Designing a minibinder against a Chloroflexota metallopeptidase family protein

The surface covered by this binder, on a metallopeptidase family protein from Chloroflexota, consisted mostly of helices and loops. It combined a hydrophobic patch of phenylalanine, isoleucine and tryptophan with a long neighboring loop and several acidic side chains.

Target sequence: MRKALFEELVREAVADIPEDFRQIMHNVDVHVRRMPTQRQLKKISLSPGQVLLGLYEGIPLTNRENYGMVLPDVVTLFQLPIEQICSTEDEVKKTIQATVIHEVAHFFGITDVELEAWGVA

The starting binder, with 89 residues in three helices: SKALEQYLENARKAKDGVLKFVNKHLGLTKEQWAAISDAFDNEAAQMRAIHDAYVENGMSDEEYKRLMKETHDAAMKRVQELIQEAANQ

Structure prediction before any mutation:
């Protein structure tokens, strides 16, 4: 799909995250890229058949001209990997939401087992 | 300073969200709550000190960004460790 449509689904998916969890994300920006970079792939160990759908990267080391500014943490979603495992826009939206929740939770040391037990994911 | 204050206000809201969410599901002791809260508060205090040095002492933009990132990463690592410890009790 076009990037603009995917970004609309991201906004909708994030807005639908339960309020108590979304409060954790007050200082987190969600960005979209088409694919992960080789550097990003190198930092993680994927099992065979796993794909990287998103990545929590903390405060960005930006090369922009943002002198004297502090930027929020970034979660990056990878559009093409997400689309490849989905058949519908509803599946894309649900996958985006699950990806954001898992990346943020894992960053704070909350495991998949705990997320499932707590009814968040 | 306006950008910093907005960042710190968002960080404070994130602190409150993390404490409430983790306590809801794990049941933090008074000491665990205070330790996590202190990690966030220490981050904010350090960021204010870095900003003051940037404004007053001629710190470079590159050094400012580096120090802010290091301060944040250390605080979040401490928070992560505290949450994992609480989950393992």
């Amino acid at each position: 799909m076009r990037k603009a449509l995917f970004e609309e689904l991201v906004r909708e998916a994030v807005a639908d995250i339960p309020e108590d969890f979304r409060q954790i994300m007050h200082n987190v920006d969600v960005h979209v890229r088409r694919m992960p970079t080789q550097r990003q792939l190198k930092k993680i160990s994927l099992s065979p058949g796993q794909v990287l759908l998103g990545l929590y990267e903390g405060i960005p080391l930006t090369n922009r001209e943002n002198y004297g500014m502090v930027l929020p943490d970034v979660v990056t979603l990878f559009q093409l990997p997400i689309e490849q495992i989905c058949s519908t826009e509803d599946e894309v939206k649900k996958t985006i939401q699950a990806t954001v929740i898992h990346e943020v939770a894992h960053f704070f040391g909350i495991t998949d087992v705990e997320l499932e037990a707590w009814g968040v994911a | 300073s306006k950008a910093l204050e907005q960042y710190l206000e968002n960080a404070r809201k994130a602190k409150d969200g993390v404490l409430k969410f983790v306590n809801k599901h794990l049941g933090l002791t008074k000491e665990q709550w205070a330790a996590i809260s202190d990690a966030f508060d220490n981050e904010a205090a350090q960021m204010r000190a870095i900003h003051d040095a940037y404004v007053e002492n001629g710190m470079s933009d590159e050094e400012y960004k580096r120090l802010m990132k290091e301060t944040h990463d250390a605080a979040m690592k401490r928070v992560q460790e505290l949450i994992q410890e609480a989950a393992n009790q």

Every structure and outcome described here was computed, and none came from a binding measurement. Each design was built on the running best and compared with it, and replacements were carried forward only where stated.

Design 1. V18F enlarged a first-helix residue that rested against target I24 and F108. The calculation disfavored it. The phenylalanine also reached target I110, but the binder shifted, and its Y64 and M68 lost target V70. The ring may have been too bulky to fit without moving the whole binder.

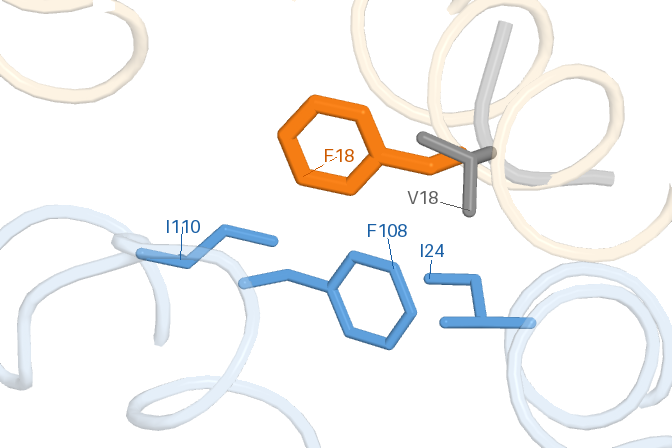
V18F beside target I24, F108 and I110, with the old side chain in gray, the new one in orange and target residues in blue. Dashes in these pictures mark polar contacts in a single prediction; only those that persist from model to model count as bonds in the text.

Design 2. G17A+K69F changed a first-helix glycine that grazed target Q23 and I24, and a third-helix lysine that hydrogen-bonded to the backbone of target I59 and touched L61. The pair was computed to be favorable and became the running best. Alanine settled against target Q23 and I24, while phenylalanine only brushed G58. Filling a small gap and steadying the helix with alanine was a plausible explanation, but neither replacement was tested alone.

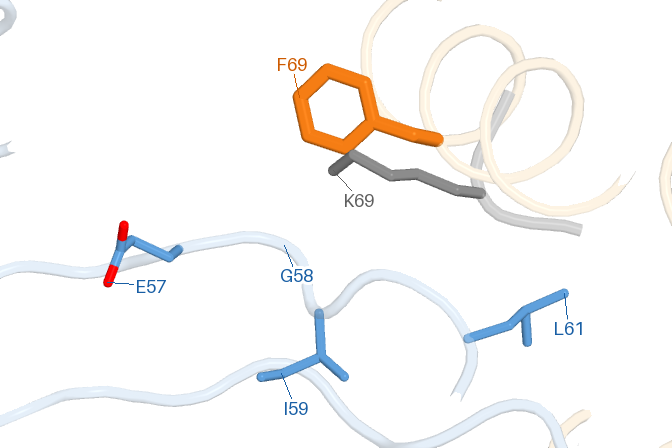
K69F with target E57, G58, I59 and L61.

Design 3. K65E reversed the charge of a third-helix residue in light contact with target L61. The computed result was essentially unchanged. Glutamate lay against target Y67, and charge here seemed to matter little in this pose.

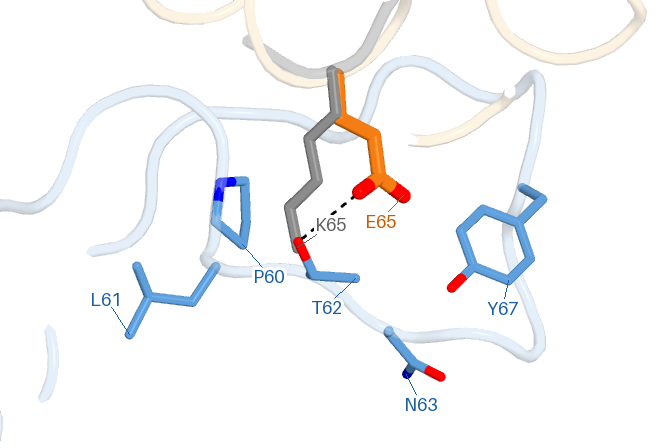
K65E with target P60, L61, T62, N63 and Y67.

Design 4. K13E+A14L altered neighbors in the first helix: the lysine lay against target H26, and the alanine skimmed Q23, I24, H26 and N27. This was computed to be unfavorable. Leucine reached target N27 and F108, but binder positions 10 and 13 lost H26, and binder Y7 lost N27. Either crowding by leucine or the reversed charge could have disturbed the fit along this target loop.

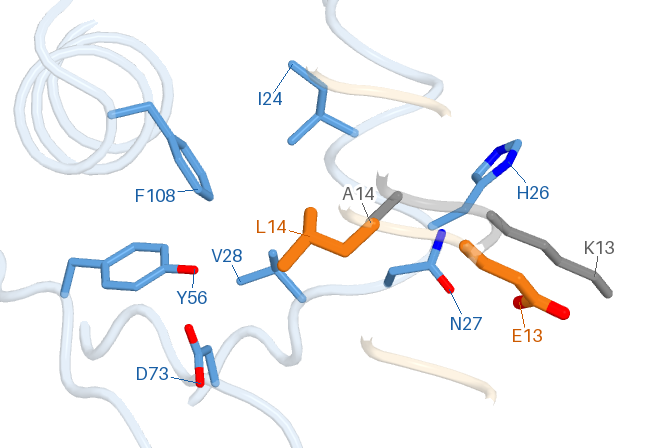
K13E+A14L with nearby target residues, including I24, H26, N27 and F108.

Design 5. A11I+K24P replaced an alanine that grazed target N27 and a lysine that formed a salt bridge with target D20, both in the first helix. The calculation strongly disfavored the pair. Neither new residue kept a consistent contact with the target. Proline removed the charge pairing and probably distorted the helix, though isoleucine may have contributed to the loss.

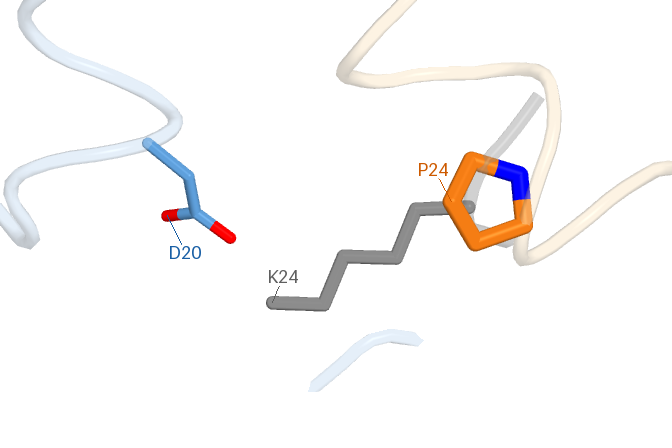
K24P with target D20.

Design 6. S1P+L26P changed the binder's first residue, which had no lasting target contact, and a first-helix leucine resting on target W118. The result was computed to be very unfavorable. Binder P1 stayed clear of the target, P26 met target E114 instead of W118, and binder F21 lost target D20. The helical proline was the likelier cause, since proline lacks the amide hydrogen used in helical hydrogen bonds.

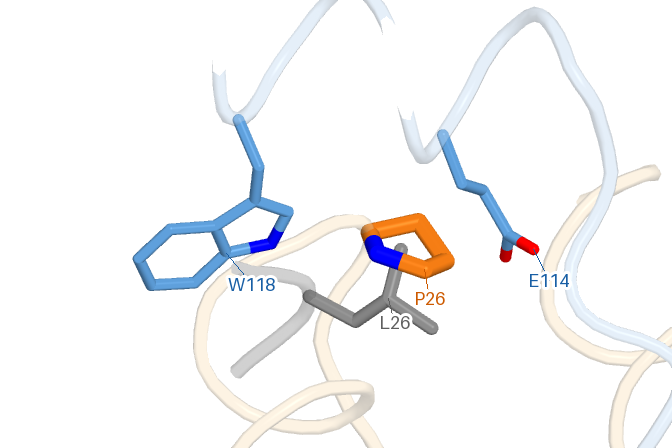
L26P with target E114 and W118.

Design 7. D61H replaced a third-helix aspartate just within reach of target Y67. The calculation showed no real preference. Histidine made fuller contact with that tyrosine, but extra contact at this edge apparently offered little.

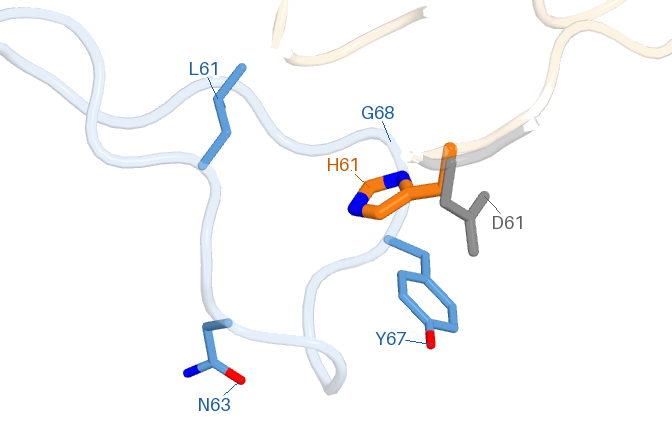
D61H with target L61, N63, Y67 and G68.

Design 8. Y7L removed a first-helix aromatic ring lying across target N27, V70, L71 and P72. It was heavily disfavored by the calculation. Leucine retained only a glancing contact with target L71, suggesting that hydrophobicity could not substitute for tyrosine's reach and broad face.

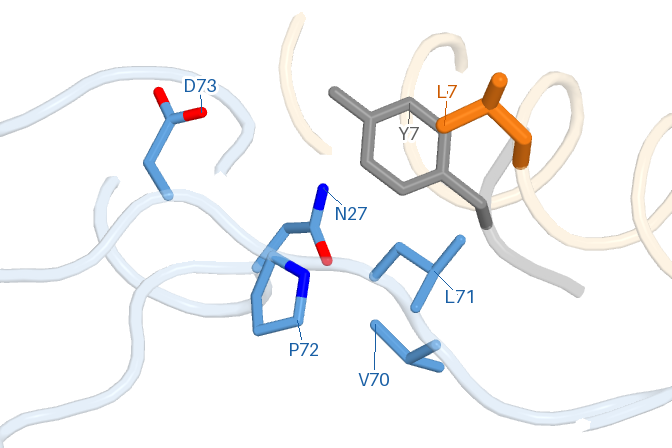
Y7L with target N27, V70, L71, P72 and D73.

Design 9. L26I+M76F exchanged the leucine on target W118 and a third-helix methionine on target F107 and F108. The pair was computed to be roughly neutral. Both new side chains kept the same partners, so these sites seemed to accept other large hydrophobic residues, although opposing effects could have canceled.

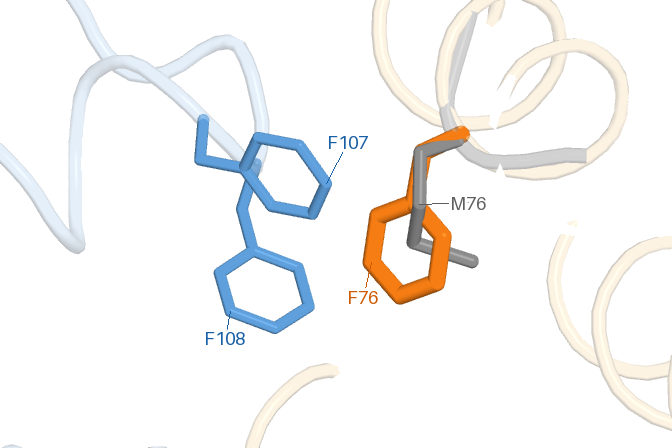
M76F with target F107 and F108.

Design 10. N10M+L26A replaced a first-helix asparagine touching target H26 and N27 and shortened the leucine on target W118. The calculation disfavored this combination. Methionine kept only N27, alanine still touched W118, and binder A87 gained target E114. Losing H26 or covering less of the tryptophan could each have been responsible.

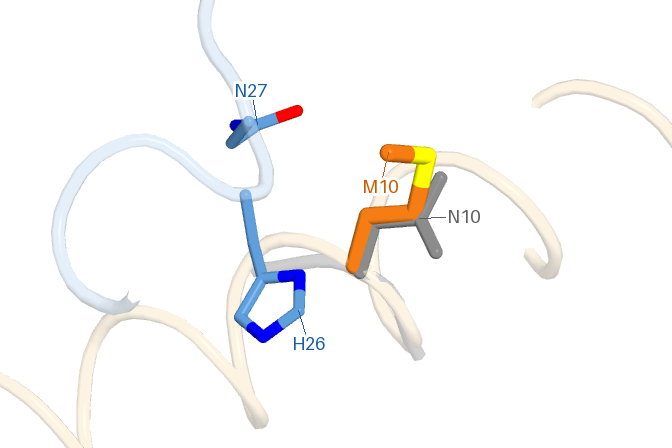
N10M with target H26 and N27.

Design 11. N10P changed only that asparagine beside target H26 and N27. It was computed to be highly unfavorable. The binder could no longer be placed reliably on the target, probably because proline disrupted the middle of a helix that carried much of the interface.

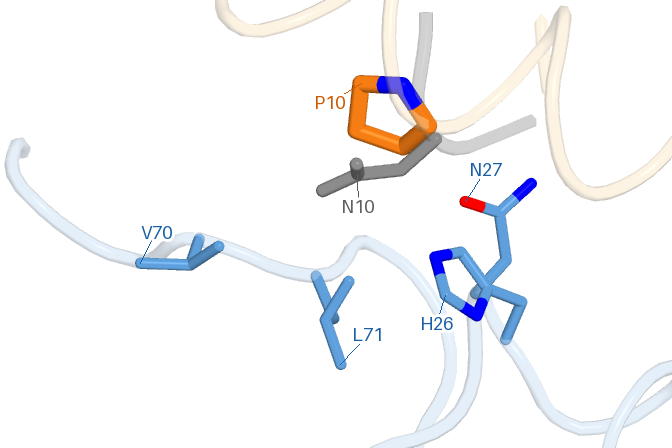
N10P with target H26, N27, V70 and L71.

Design 12. K13I put a branched hydrophobic residue in place of the lysine against target H26. The prediction hardly moved. Isoleucine preserved the contact, which suggested that a positive charge was not required there.

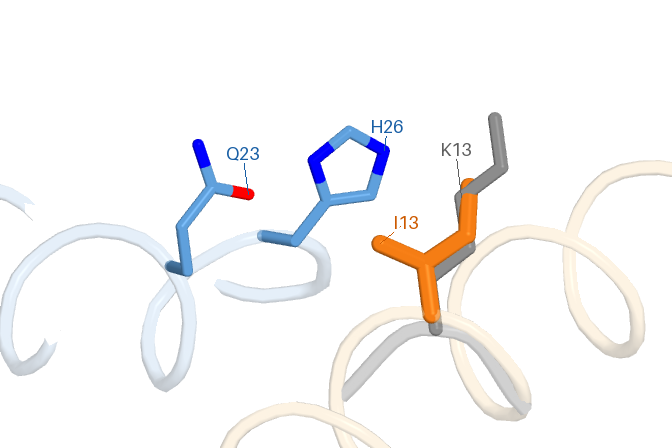
K13I with target Q23 and H26.

Design 13. L4F+H51Y changed a first-helix leucine that brushed target V70 and a second-helix histidine with no persistent target contact. The pair was computed to be unfavorable. Phenylalanine still only skimmed V70, and tyrosine found no partner. Binder Y7 lost target P72, while binder I83 and Q84 gained target F108 and G109, respectively. These mixed changes did not clearly explain the result.

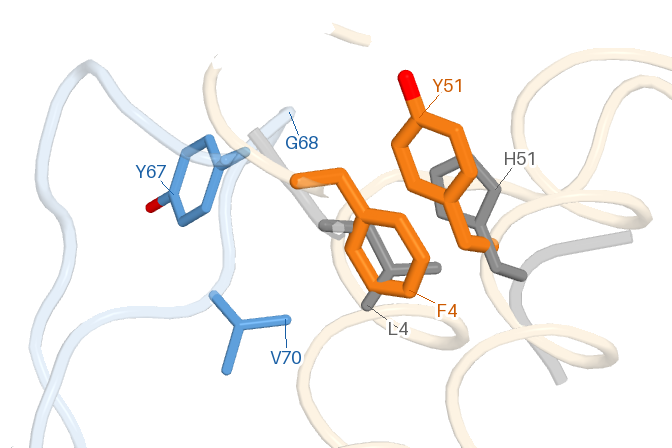
L4F+H51Y with target Y67, G68 and V70.

Design 14. H72Y enlarged a third-helix histidine that hydrogen-bonded to target D73 and leaned on F107. The calculation disfavored it by a wide margin. Tyrosine kept both interactions and added target G58 and I59, while binder M76 lost target F108 and binder I83 gained it. The contacts alone did not account for so large a loss, though the bigger ring may have fitted poorly.

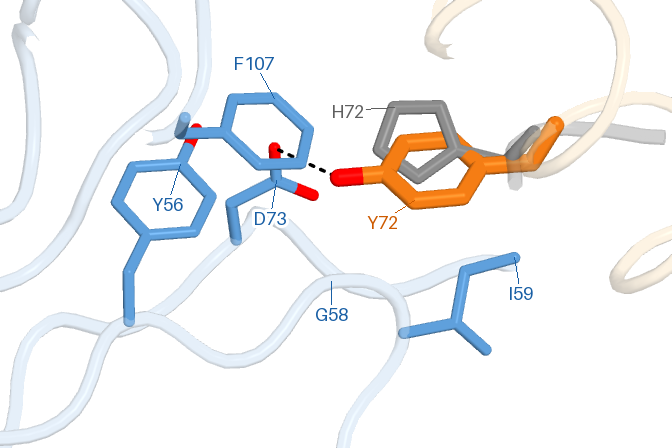
H72Y with target Y56, G58, I59, D73 and F107.

Design 15. H25L+H72L replaced the first-helix histidine on target W118 and the histidine bonded to target D73. This was strongly disfavored by the calculation, and no dependable binding arrangement emerged. Leucine could have left the D73 carboxylate without a polar partner, but the effect of H25L could not be separated out.

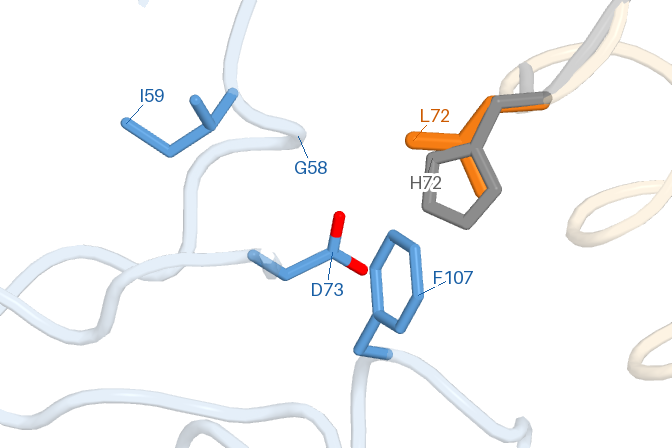
H72L, laid onto the earlier design's pose, with target G58, I59, D73 and F107.

Design 16. Y7V shortened the tyrosine spanning target N27, V70, L71 and P72. It was computed to be very unfavorable. Valine touched only V70. As with leucine, a smaller aliphatic side chain appeared unable to cover this surface.

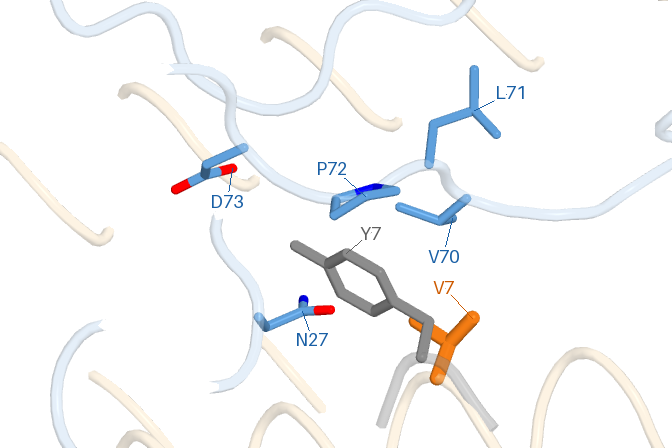
Y7V with target N27, V70, L71, P72 and D73.

Design 17. Q84R replaced a third-helix glutamine that grazed target G109. The calculation favored it, and it was carried into the running best. Arginine lay against target G109, hydrogen-bonded to its backbone and formed a salt bridge with E114. Its length and positive charge probably let it engage both the loop and the nearby acid.

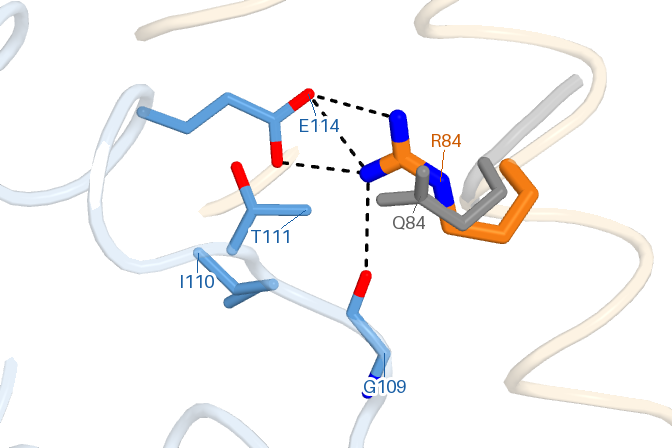
Q84R with target G109, I110, T111 and E114.

Design 18. K13N+H72R changed the lysine on target H26 and the histidine that now touched target G58 and I59 while bonding to D73. The pair was computed to be unfavorable. Asparagine kept H26, and arginine formed a salt bridge with D73 and touched F107. However, binder Y64 lost target V70, and binder R84 no longer nestled against target G109. Since position 13 had tolerated isoleucine, the longer residue at 72 was the more likely cause.

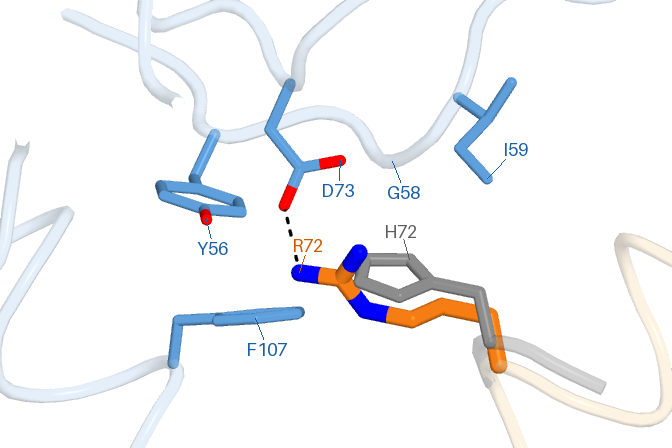
H72R with target Y56, G58, I59, D73 and F107.

Design 19. L4F+F40Y changed the leucine that brushed target V70 and added a hydroxyl to a second-helix phenylalanine that grazed target F108. The pair was favored by the calculation and became the running best. Binder Y40 hydrogen-bonded to the backbone of target F108, and the binder shifted, with F4 against target P60. Binder Y7 left target N27, V70 and L71 and bonded to the G58 backbone, while binder A3 and Q6 met target G68 and V70. L4F had been disfavored alongside H51Y, so the new hydroxyl may have mattered, but neither replacement was isolated.

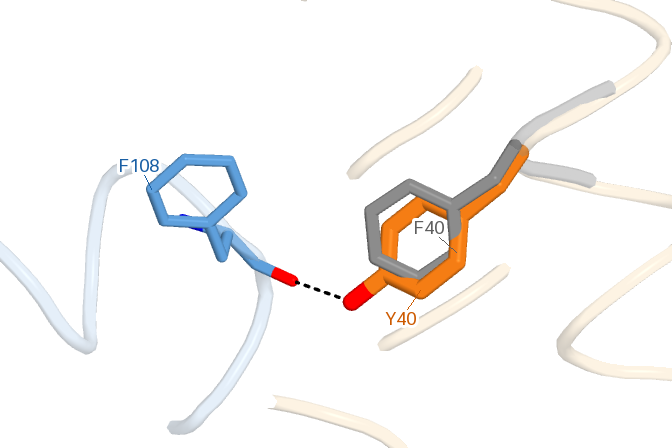
F40Y with target F108, the old binder laid onto the new pose.

Design 19 was the overall best, carrying L4F+G17A+F40Y+K69F+Q84R. The calculation strongly favored it over the start, and its interface was predicted with confidence.

Final sequence: SKAFEQYLENARKAKDAVLKFVNKHLGLTKEQWAAISDAYDNEAAQMRAIHDAYVENGMSDEEYKRLMFETHDAAMKRVQELIREAANQ

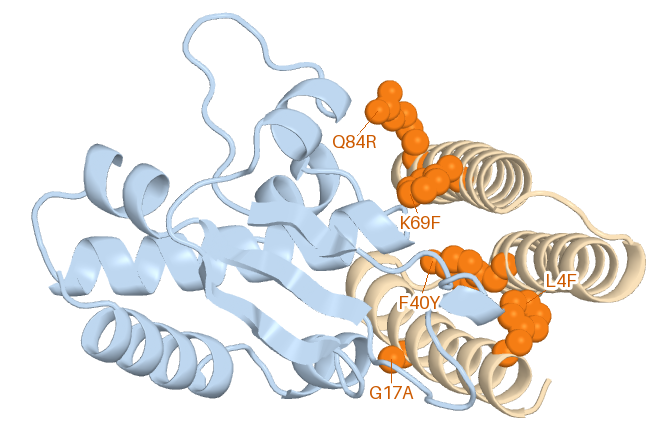
The whole final complex, with the target in pale blue, the binder in pale orange and side chains that differ from the start as orange spheres.

Overall, the predictions favored covering the target's hydrophobic patch (I24, F107, F108, I110 and W118) with side chains of matching size. On the binder, that meant a small alanine at 17, valine rather than phenylalanine at 18, and sizable hydrophobic residues at 26 and 76. Binder F21 and H25 also lay on this patch, although neither was tested alone. Along the long target loop, the final model placed binder F4, Y7, M68 and F69 against target I59 or P60, and tyrosine at 7 had been strongly preferred in the earlier pose.

Among polar contacts, the predictions favored arginine at binder 84 and, together with F4, tyrosine at 40 reaching the target backbone. Binder K24 stayed paired with target D20, and every design that replaced binder H72 was disfavored. Some partners depended on the pose: in the final model, binder H72 bonded to the backbone of target F107 instead of D73, and binder R84 was no longer among the main contacts. The changes to avoid, by these predictions, were prolines in the first helix, smaller aliphatic residues at 7 and extra bulk at 18 or 72, even when the larger side chain gained contacts.